Nanobody design against a dynein light chain

The target is a dynein light chain from Didymodactylos carnosus.

Target sequence: MSSIKSTSSSHVKASEMNSRMEQDAVEVAREALSRASSEREAAEHIKRHFDQKHRPNNWSCIVGRNFGSYVSYAQDHFINFSVGPTDVLLFRNS

Starting nanobody, numbered sequentially along the chain: DVQLVESGGGLVQPGGSLRLSCAASESIVSKYRMAWYRQGPGEQRELVAVIYSNGKINYADSVKGRFTISRDNAKNMVYLLMSNLRPEDTAVYYCNRKNDDPWGQGTQVTVSS

In silico complex, binder last:
Amino acid sequence: MSSIKSTSSSHVKASEMNSRMEQDAVEVAREALSRASSEREAAEHIKRHFDQKHRPNNWSCIVGRNFGSYVSYAQDHFINFSVGPTDVLLFRNS
Amino acid sequence: DVQLVESGGGLVQPGGSLRLSCAASESIVSKYRMAWYRQGPGEQRELVAVIYSNGKINYADSVKGRFTISRDNAKNMVYLLMSNLRPEDTAVYYCNRKNDDPWGQGTQVTVSS
Repeated sequence: MSSIKSTSSSHVKASEMNSRMEQDAVEVAREALSRASSEREAAEHIKRHFDQKHRPNNWSCIVGRNFGSYVSYAQDHFINFSVGPTDVLLFRNS
Repeated sequence: DVQLVESGGGLVQPGGSLRLSCAASESIVSKYRMAWYRQGPGEQRELVAVIYSNGKINYADSVKGRFTISRDNAKNMVYLLMSNLRPEDTAVYYCNRKNDDPWGQGTQVTVSS
């Protein structure tokens, strides 16, 4: 009973990504959050996925709850969304 | 699918002003970058102005200082205030999430004496 799989809804909070990249971000985040043993591991998984799939490979990812953020990022390469209670911030540095 | 409906176009004399409106069918204006484009007779569609989710704004050089993009998140509306209009501003104007949506019908702006 304790192993509850994430079927949680996702909710975009702010996005400068095109639809294809946005969908990729949501999908990899759902996978990462369902498999990772920590938020740091989930963030690493998401970041590495984007580095591999969406060049140039200079992505950063933050995963957690109840955090504020304000970051610089490359134009059009930013998304902030939630998966269930967890927030994900994903952006490319430049 | 998101529907974006442009309105507010018309016939205006050089030097005149118009305000264009874009109504979105879903609550997206606060969350996504929103842009105005225009397409003149026989021309390619060109980017006019962009307002980003964080409030940053960019304008095409040809309209800088004359056009102002803004939004009303509560009403889910995007606006383009056009001042000091010139004949070369004649075009069909469209709003879009920076080329991420199907194009609407647009609204015609005609500037002639």

All structures and binding effects here are computed, not measured, and may be mistaken.

Step 1. The first mutations to the nanobody were Y32→V + R33→K + Y52→H. In CDR1, Y32 had rested against the target's S15 and E22, hydrogen-bonding to the latter, while R33 had bonded to the backbone of target E16 and formed a salt bridge with D76. In CDR2, Y52 had touched target E16 and hydrogen-bonded to Q75. The variant ranked lower, and the starting design remained the current lead. No reliable pose emerged. All three replacements have less reach and may have fallen short of their partners, but their effects could not be separated.

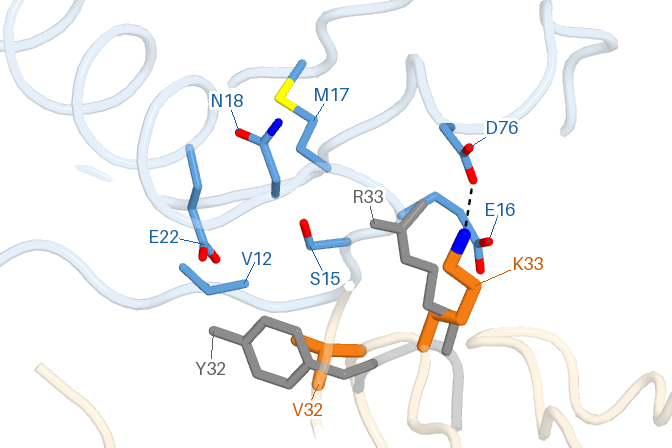
R33→K and Y32→V near target S15, E16, E22 and D76, with old side chains in gray, new ones in orange and target residues in blue. In every panel, a dashed line is a polar contact in that particular model; some don't hold up in repeat predictions, and the text doesn't count them.

Step 2. Y52→I + N58→R + N99→R changed the tyrosine lying against target E16 and Q75, a CDR2 asparagine that grazed Q75, and a CDR3 asparagine with no lasting contact. Computed binding went up, and this became the current lead. In a shifted pose, I52 still leaned on target E16, R58 took over the hydrogen bond to Q75, and R99 paired with D76. The binder's K98 left D76 for target N18 and S19, and R33 traded its bond to the E16 backbone for a backbone-to-backbone bond with S15. Long, positive side chains plausibly suit this polar, partly acidic patch, though no single mutation could be credited.

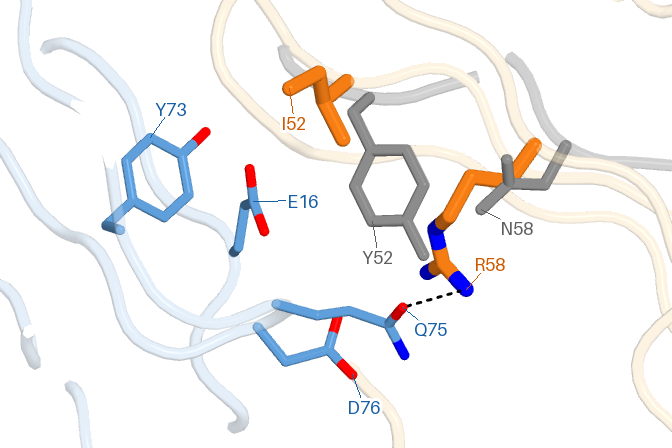
Y52→I and N58→R beside target E16, Y73, Q75 and D76.

Step 3. I52→P replaced the CDR2 isoleucine that sat against target E16. The mutation was expected to hurt badly and was dropped. The complex could not be modelled with confidence. Proline restricts the backbone and has no amide hydrogen, so it may have distorted the start of CDR2 as well as giving up the isoleucine's packing.

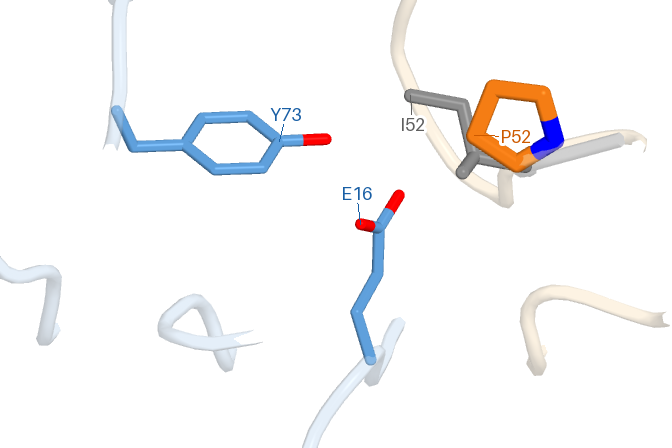
I52→P with target E16 and Y73.

Step 4. R58→F + D100→S altered two polar contacts. R58 had hydrogen-bonded to target Q75. D100, in CDR3, had nestled against target N18 and S19, bonding to the S19 side chain and to the backbone of S19 and R20. The pair ranked far below the current lead and gave no trustworthy pose. Phenylalanine cannot replace arginine's hydrogen bond, and serine lacks aspartate's charge and its two accepting oxygens. Either loss could have been responsible.

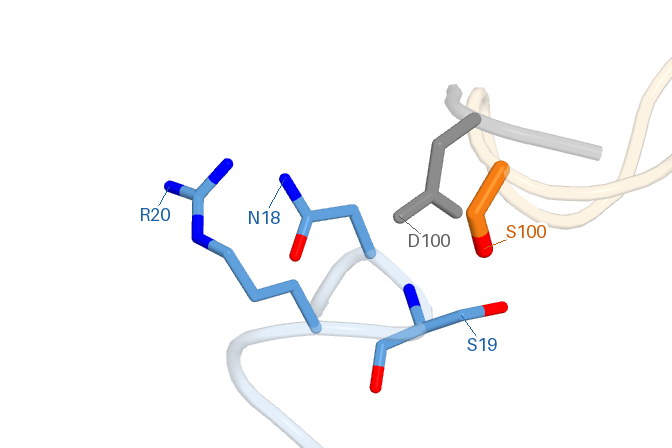
D100→S, overlaid on the earlier pose, with target N18, S19 and R20.

Step 5. Next came Y32→S + S53→D. In the current lead, Y32 lay across target V12, S15 and E22 and hydrogen-bonded to E22, whereas S53 in CDR2 only brushed A14. Computed binding fell sharply, and neither mutation was kept. The binder's placement became uncertain. Serine retains a hydroxyl but probably holds it too far from target E22, with no ring to cover V12. A new negative charge near the target's A14 and E16 may have added to the cost.

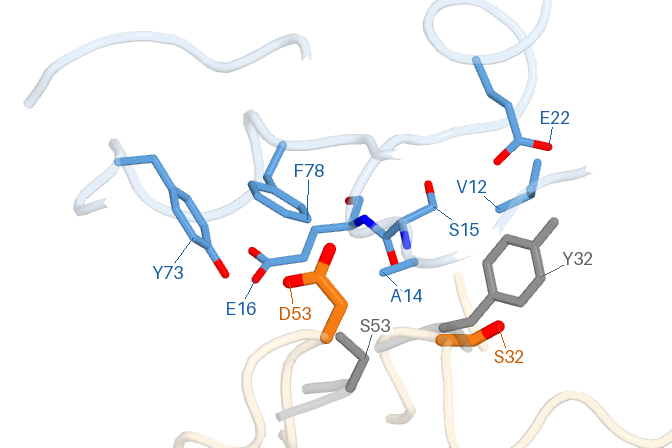
Y32→S and S53→D, overlaid on the earlier pose, near target V12, A14, S15, E16 and E22.

Step 6. K31→Y + N54→S paired a CDR1 mutation with one in CDR2. K31 had lain against target K13 and made a backbone-to-backbone hydrogen bond with S15, while N54 had only skimmed Y70. The variant ranked higher and became the current lead. Y31 preserved both of the lysine's interactions, and S54 had no persistent partner. Removing a positive charge beside target K13 could have been useful, as could a smaller residue near Y70, but the contacts did not settle the matter.

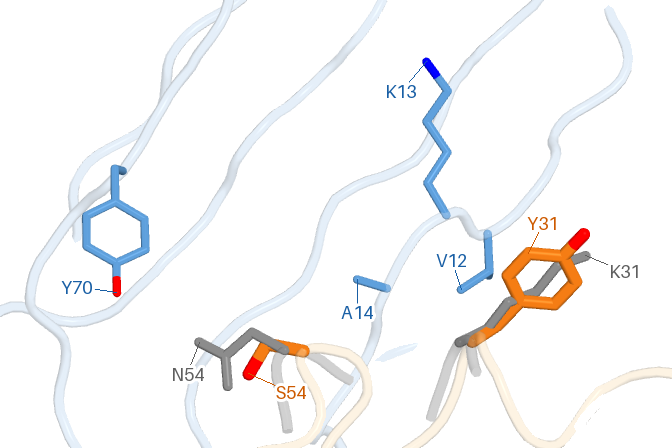
K31→Y and N54→S with target V12, K13, A14 and Y70.

Step 7. K98→R exchanged one positive CDR3 residue for another. By this point the lysine was lying against target N18 and S19 and forming a salt bridge with E22. Computed binding rose substantially, so R98 was carried into the current lead. The arginine had the same partners, which left the size of the gain unexplained by contacts alone. Its flat guanidinium group may meet the E22 carboxylate at a better angle and cover more of the neighboring surface.

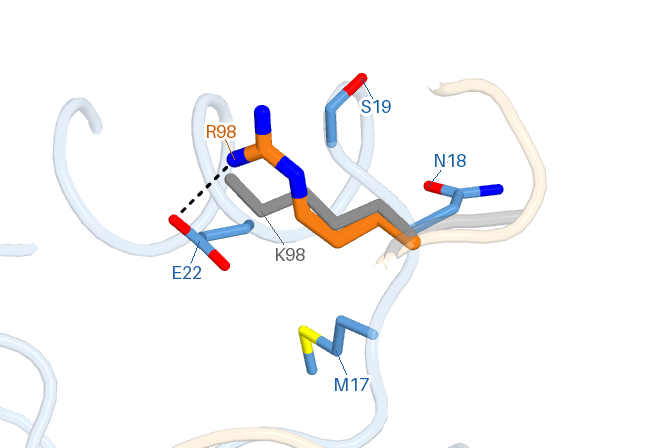
K98→R among target M17, N18, S19 and E22.

Step 8. I52→N + R98→S + D100→T changed the isoleucine on target E16, the arginine paired with E22, and the aspartate bonded to S19 and R20. Together they were expected to hurt severely, and the current lead stood. No dependable pose was found. Short, neutral residues at 98 and 100 probably stripped CDR3 of its main polar contacts, which obscured any separate effect of N52.

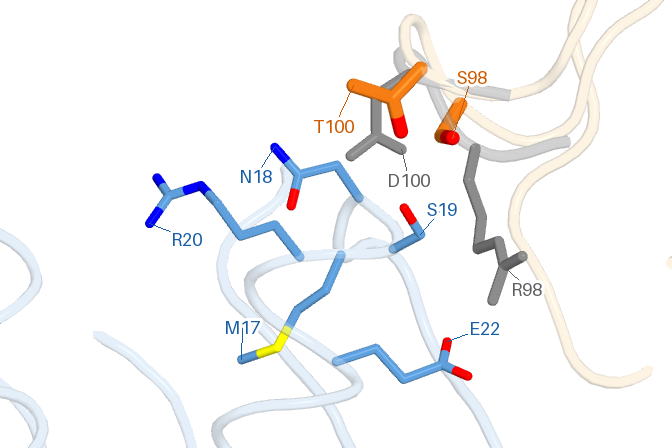
D100→T and R98→S, overlaid on the earlier pose, near target N18, S19, R20 and E22.

Step 9. Y32→F removed just the hydroxyl from the tyrosine that covered target V12 and S15 and hydrogen-bonded to E22. This design ranked much lower and was set aside. Although the ring remained, the prediction no longer settled on a convincing complex. With nothing else changed, the likeliest reading was that the hydroxyl's bond to target E22 was central to the modelled interface, and that aromatic packing alone was not enough.

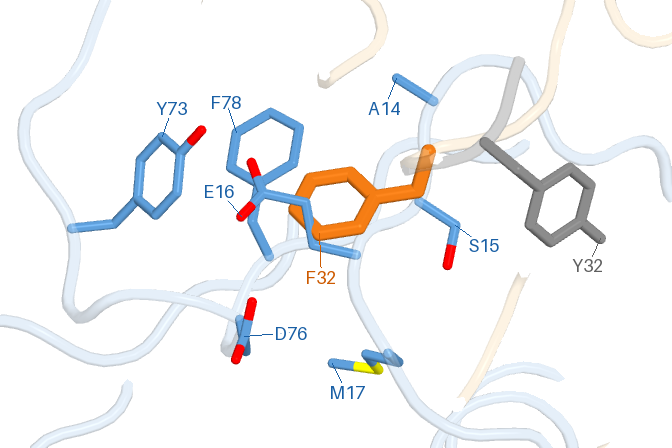
Y32→F, overlaid on the earlier pose, with target A14, S15, E16 and M17.

Step 10. Y32→R + D100→S replaced both the tyrosine bonded to target E22 and the aspartate bonded to S19 and R20. Computed binding dropped steeply, leaving the current lead in place. The pose was unreliable. Arginine could in principle pair with target E22, but the binder's R98 already did so, and a flexible chain may fill the tyrosine's space poorly. D100→S might also have caused the drop by itself.

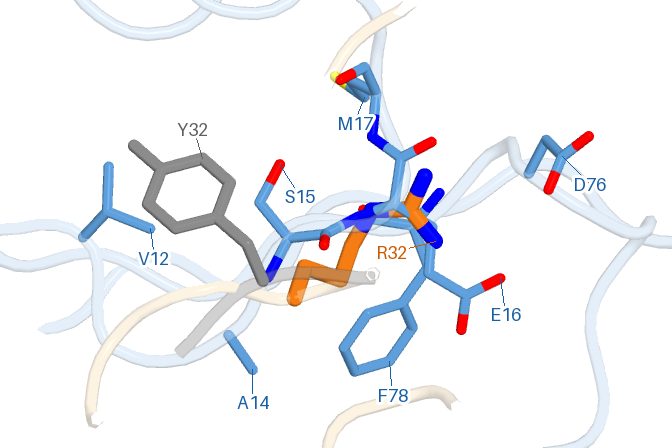
Y32→R, overlaid on the earlier pose, near target V12, A14, S15 and E16.

Step 11. Y32→M + D100→G + D101→Y changed the same two residues, with their bonds to target E22, S19 and R20, plus a CDR3 aspartate that barely reached S19. The combination ranked far lower and was discarded. It yielded no credible binding mode. Methionine offers bulk without a hydrogen-bond donor, and glycine has no side chain, so both sets of polar contacts were presumably lost. Little could be learned about Y101.

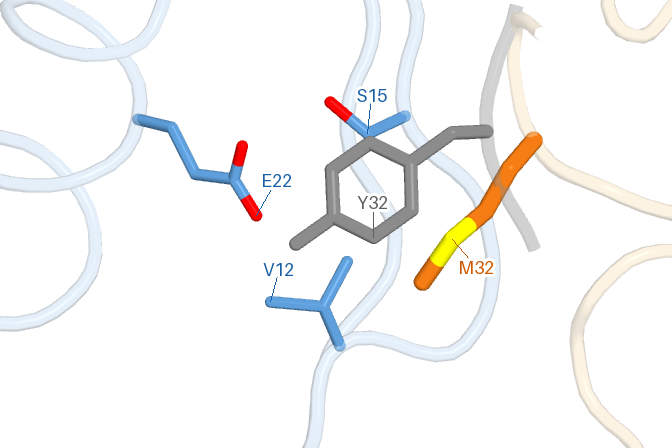
Y32→M with target V12, S15 and E22.

Step 12. I52→R + R98→W put larger residues in place of the isoleucine against target E16 and the arginine that touched N18 and S19 and paired with E22. A large loss of binding was predicted, and neither mutation went forward. The binder could not be placed confidently. Tryptophan cannot form the salt bridge and may have crowded the target's N18 and S19. Any attraction between R52 and target E16 was either absent or outweighed.

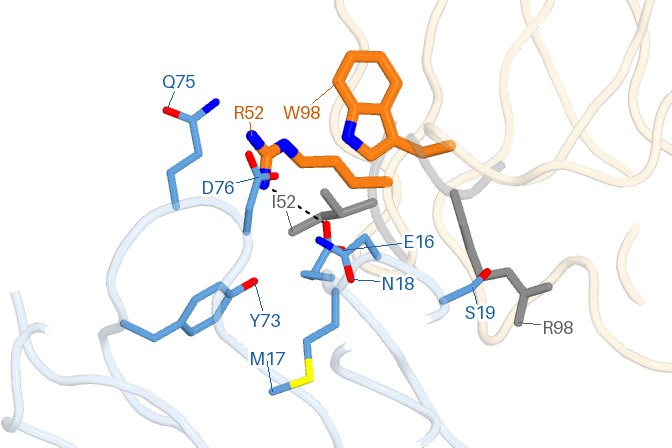
R98→W and I52→R near target E16, N18, S19, Q75 and D76.

Step 13. Y32→H put a smaller, polar ring where tyrosine had spanned target V12, S15 and E22. Computed binding went down heavily, and the current lead kept its tyrosine. No well-defined pose resulted. Histidine can donate a hydrogen bond, but from closer to the backbone. Taken with step 9, this suggested that the position needs both a donor and the full reach of tyrosine to engage target E22.

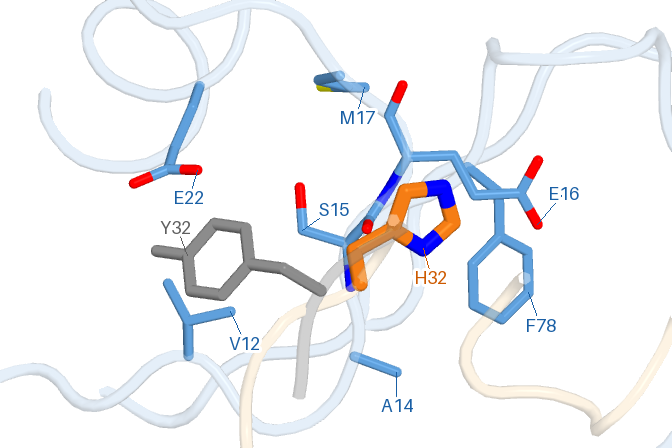
Y32→H, overlaid on the earlier pose, with target V12, S15, E16 and E22.

Step 14. D100→E lengthened by one carbon the acidic side chain that bonded to target S19 and the backbone of S19 and R20. The variant ranked far behind the current lead. E100 still touched target N18 and S19, but the hydrogen bonds were gone. These backbone groups lie at the start of a target helix, where exposed amide hydrogens favor a well-placed carboxylate. Glutamate had the charge but probably overshot that position.

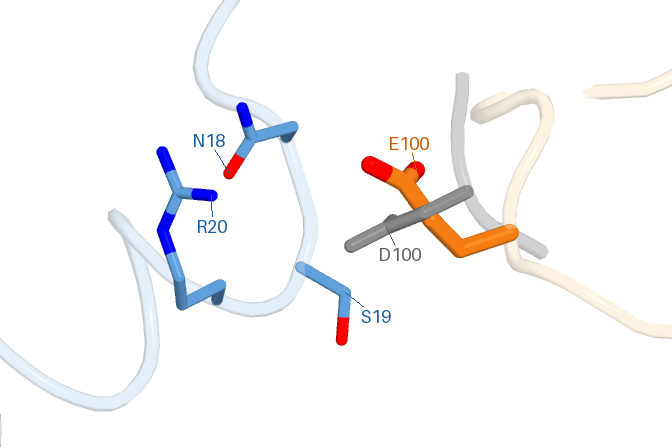
D100→E beside target N18, S19 and R20.

Step 15. Y31→K restored the original CDR1 lysine in place of the tyrosine that lay on target K13 and bonded through its backbone to S15. Computed binding was essentially unchanged, and the current lead retained Y31. K31 made the same contacts. Charge repulsion from target K13 therefore seemed to matter little, and the gain in step 6 may have owed more to N54→S, although this comparison was made with R98 already present.

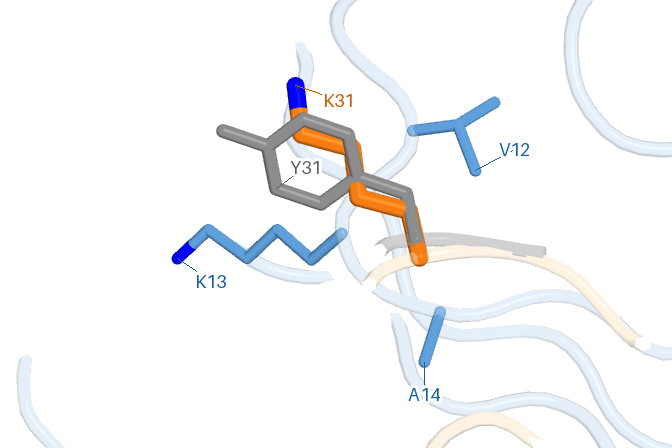
Y31→K with target V12, K13 and A14.

Step 16. D100→N swapped the aspartate at target N18, S19 and R20 for a neutral amide of nearly the same shape. It was expected to hurt greatly and was not adopted. N100 kept only its contact with target N18 and made none of the hydrogen bonds. Complementing step 14, this implied that length alone was insufficient, and that the helix end also favors a negative charge with two accepting oxygens.

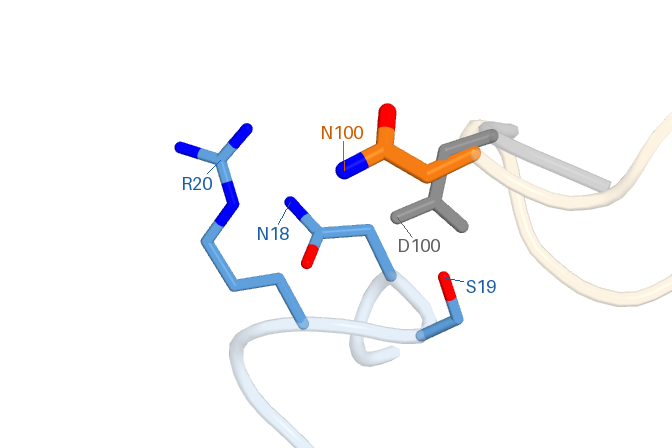
D100→N next to target N18, S19 and R20.

Step 17. Y31→Q placed a neutral, polar side chain at the position that rested on target K13 and shared a backbone bond with S15. The design ranked much lower, so Y31 stayed. Q31 maintained both interactions, and the contacts did not explain the loss. Since lysine had matched tyrosine, neither a missing ring nor a missing charge offered a simple account.

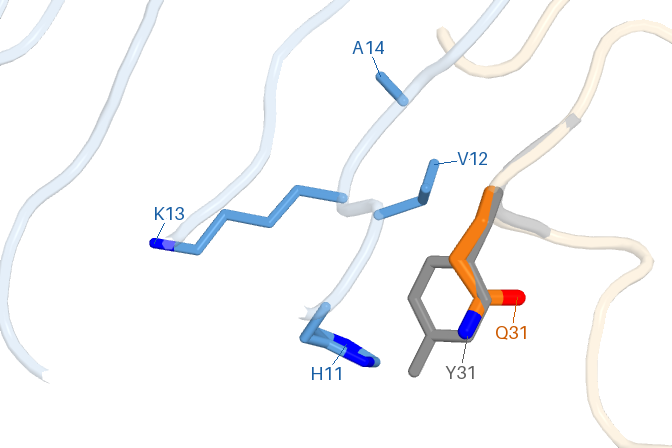
Y31→Q near target H11, V12, K13 and A14.

Step 18. D100→Q changed both the length and the charge of the residue hydrogen-bonded to target S19 and R20. Computed binding declined sharply, and the current lead was unchanged. This time there was no reliable pose at all. Glutamine combines the extra length of glutamate with the neutrality of asparagine, so it likely suffered from both drawbacks.

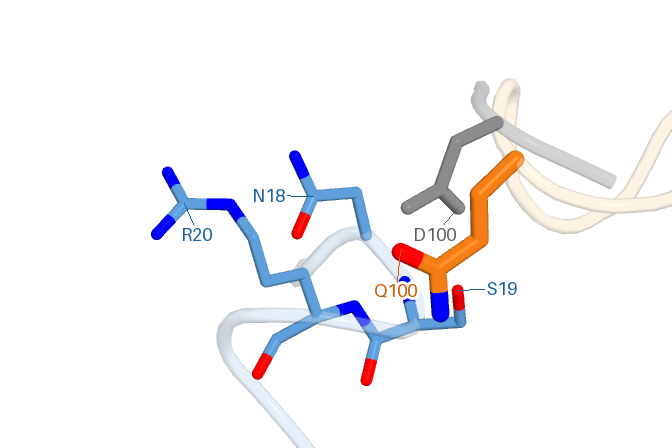
D100→Q, overlaid on the earlier pose, with target N18, S19 and R20.

Step 19. Y32→N + D100→S substituted small polar residues for the tyrosine bonded to target E22 and the aspartate bonded to S19 and R20. The pair ranked far lower and was rejected. The predicted arrangement was again uncertain. Asparagine was probably too short to reach target E22 and serine a weak substitute at the helix end, though their shares of the loss were unknown.

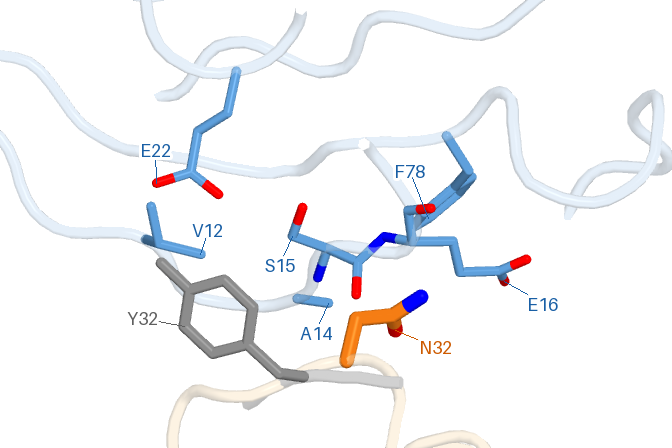
Y32→N, overlaid on the earlier pose, near target V12, S15, E16 and E22.

The best design overall was the one from step 7, carrying K31→Y + Y52→I + N54→S + N58→R + K98→R + N99→R. It ranked far higher than the starting nanobody, and its interface was predicted with confidence.

Final sequence: DVQLVESGGGLVQPGGSLRLSCAASESIVSYYRMAWYRQGPGEQRELVAVIISSGKIRYADSVKGRFTISRDNAKNMVYLLMSNLRPEDTAVYYCNRRRDDPWGQGTQVTVSS

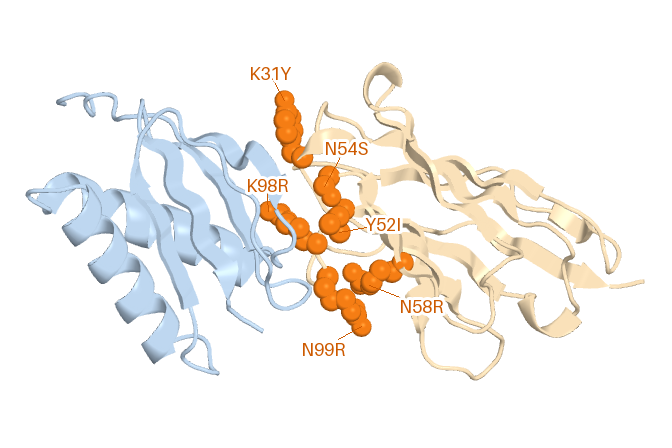
The final complex, with the target in pale blue, the binder in pale orange and side chains that differ from the start as orange spheres.

Against this target, the predictions favor precise polar contacts around the helix that begins at S19. On the binder, they favor tyrosine at 32, covering target V12 and S15 and bonding to E22; arginine at 98, also paired with E22; and aspartate at 100, bonded to S19 and the backbone of S19 and R20. Every variant that replaced Y32 or D100 ranked lower, even with close relatives, so removing the hydroxyl at 32 or changing the length or charge at 100 is best avoided.

The rest of the modelled interface rests on backbone bonds from binder positions 31 and 33 to target S15, a salt bridge from R33 to target D76, and CDR2 contacts: I52 on target E16, S53 on A14, K56 with Y70 and R58 with Q75. The predictions accept tyrosine or lysine at 31 but disfavor glutamine there and proline at 52. Support for I52, S54, R58 and R99 is less direct, since each arrived with other mutations, and R99's salt bridge to target D76 was not among the final design's main contacts.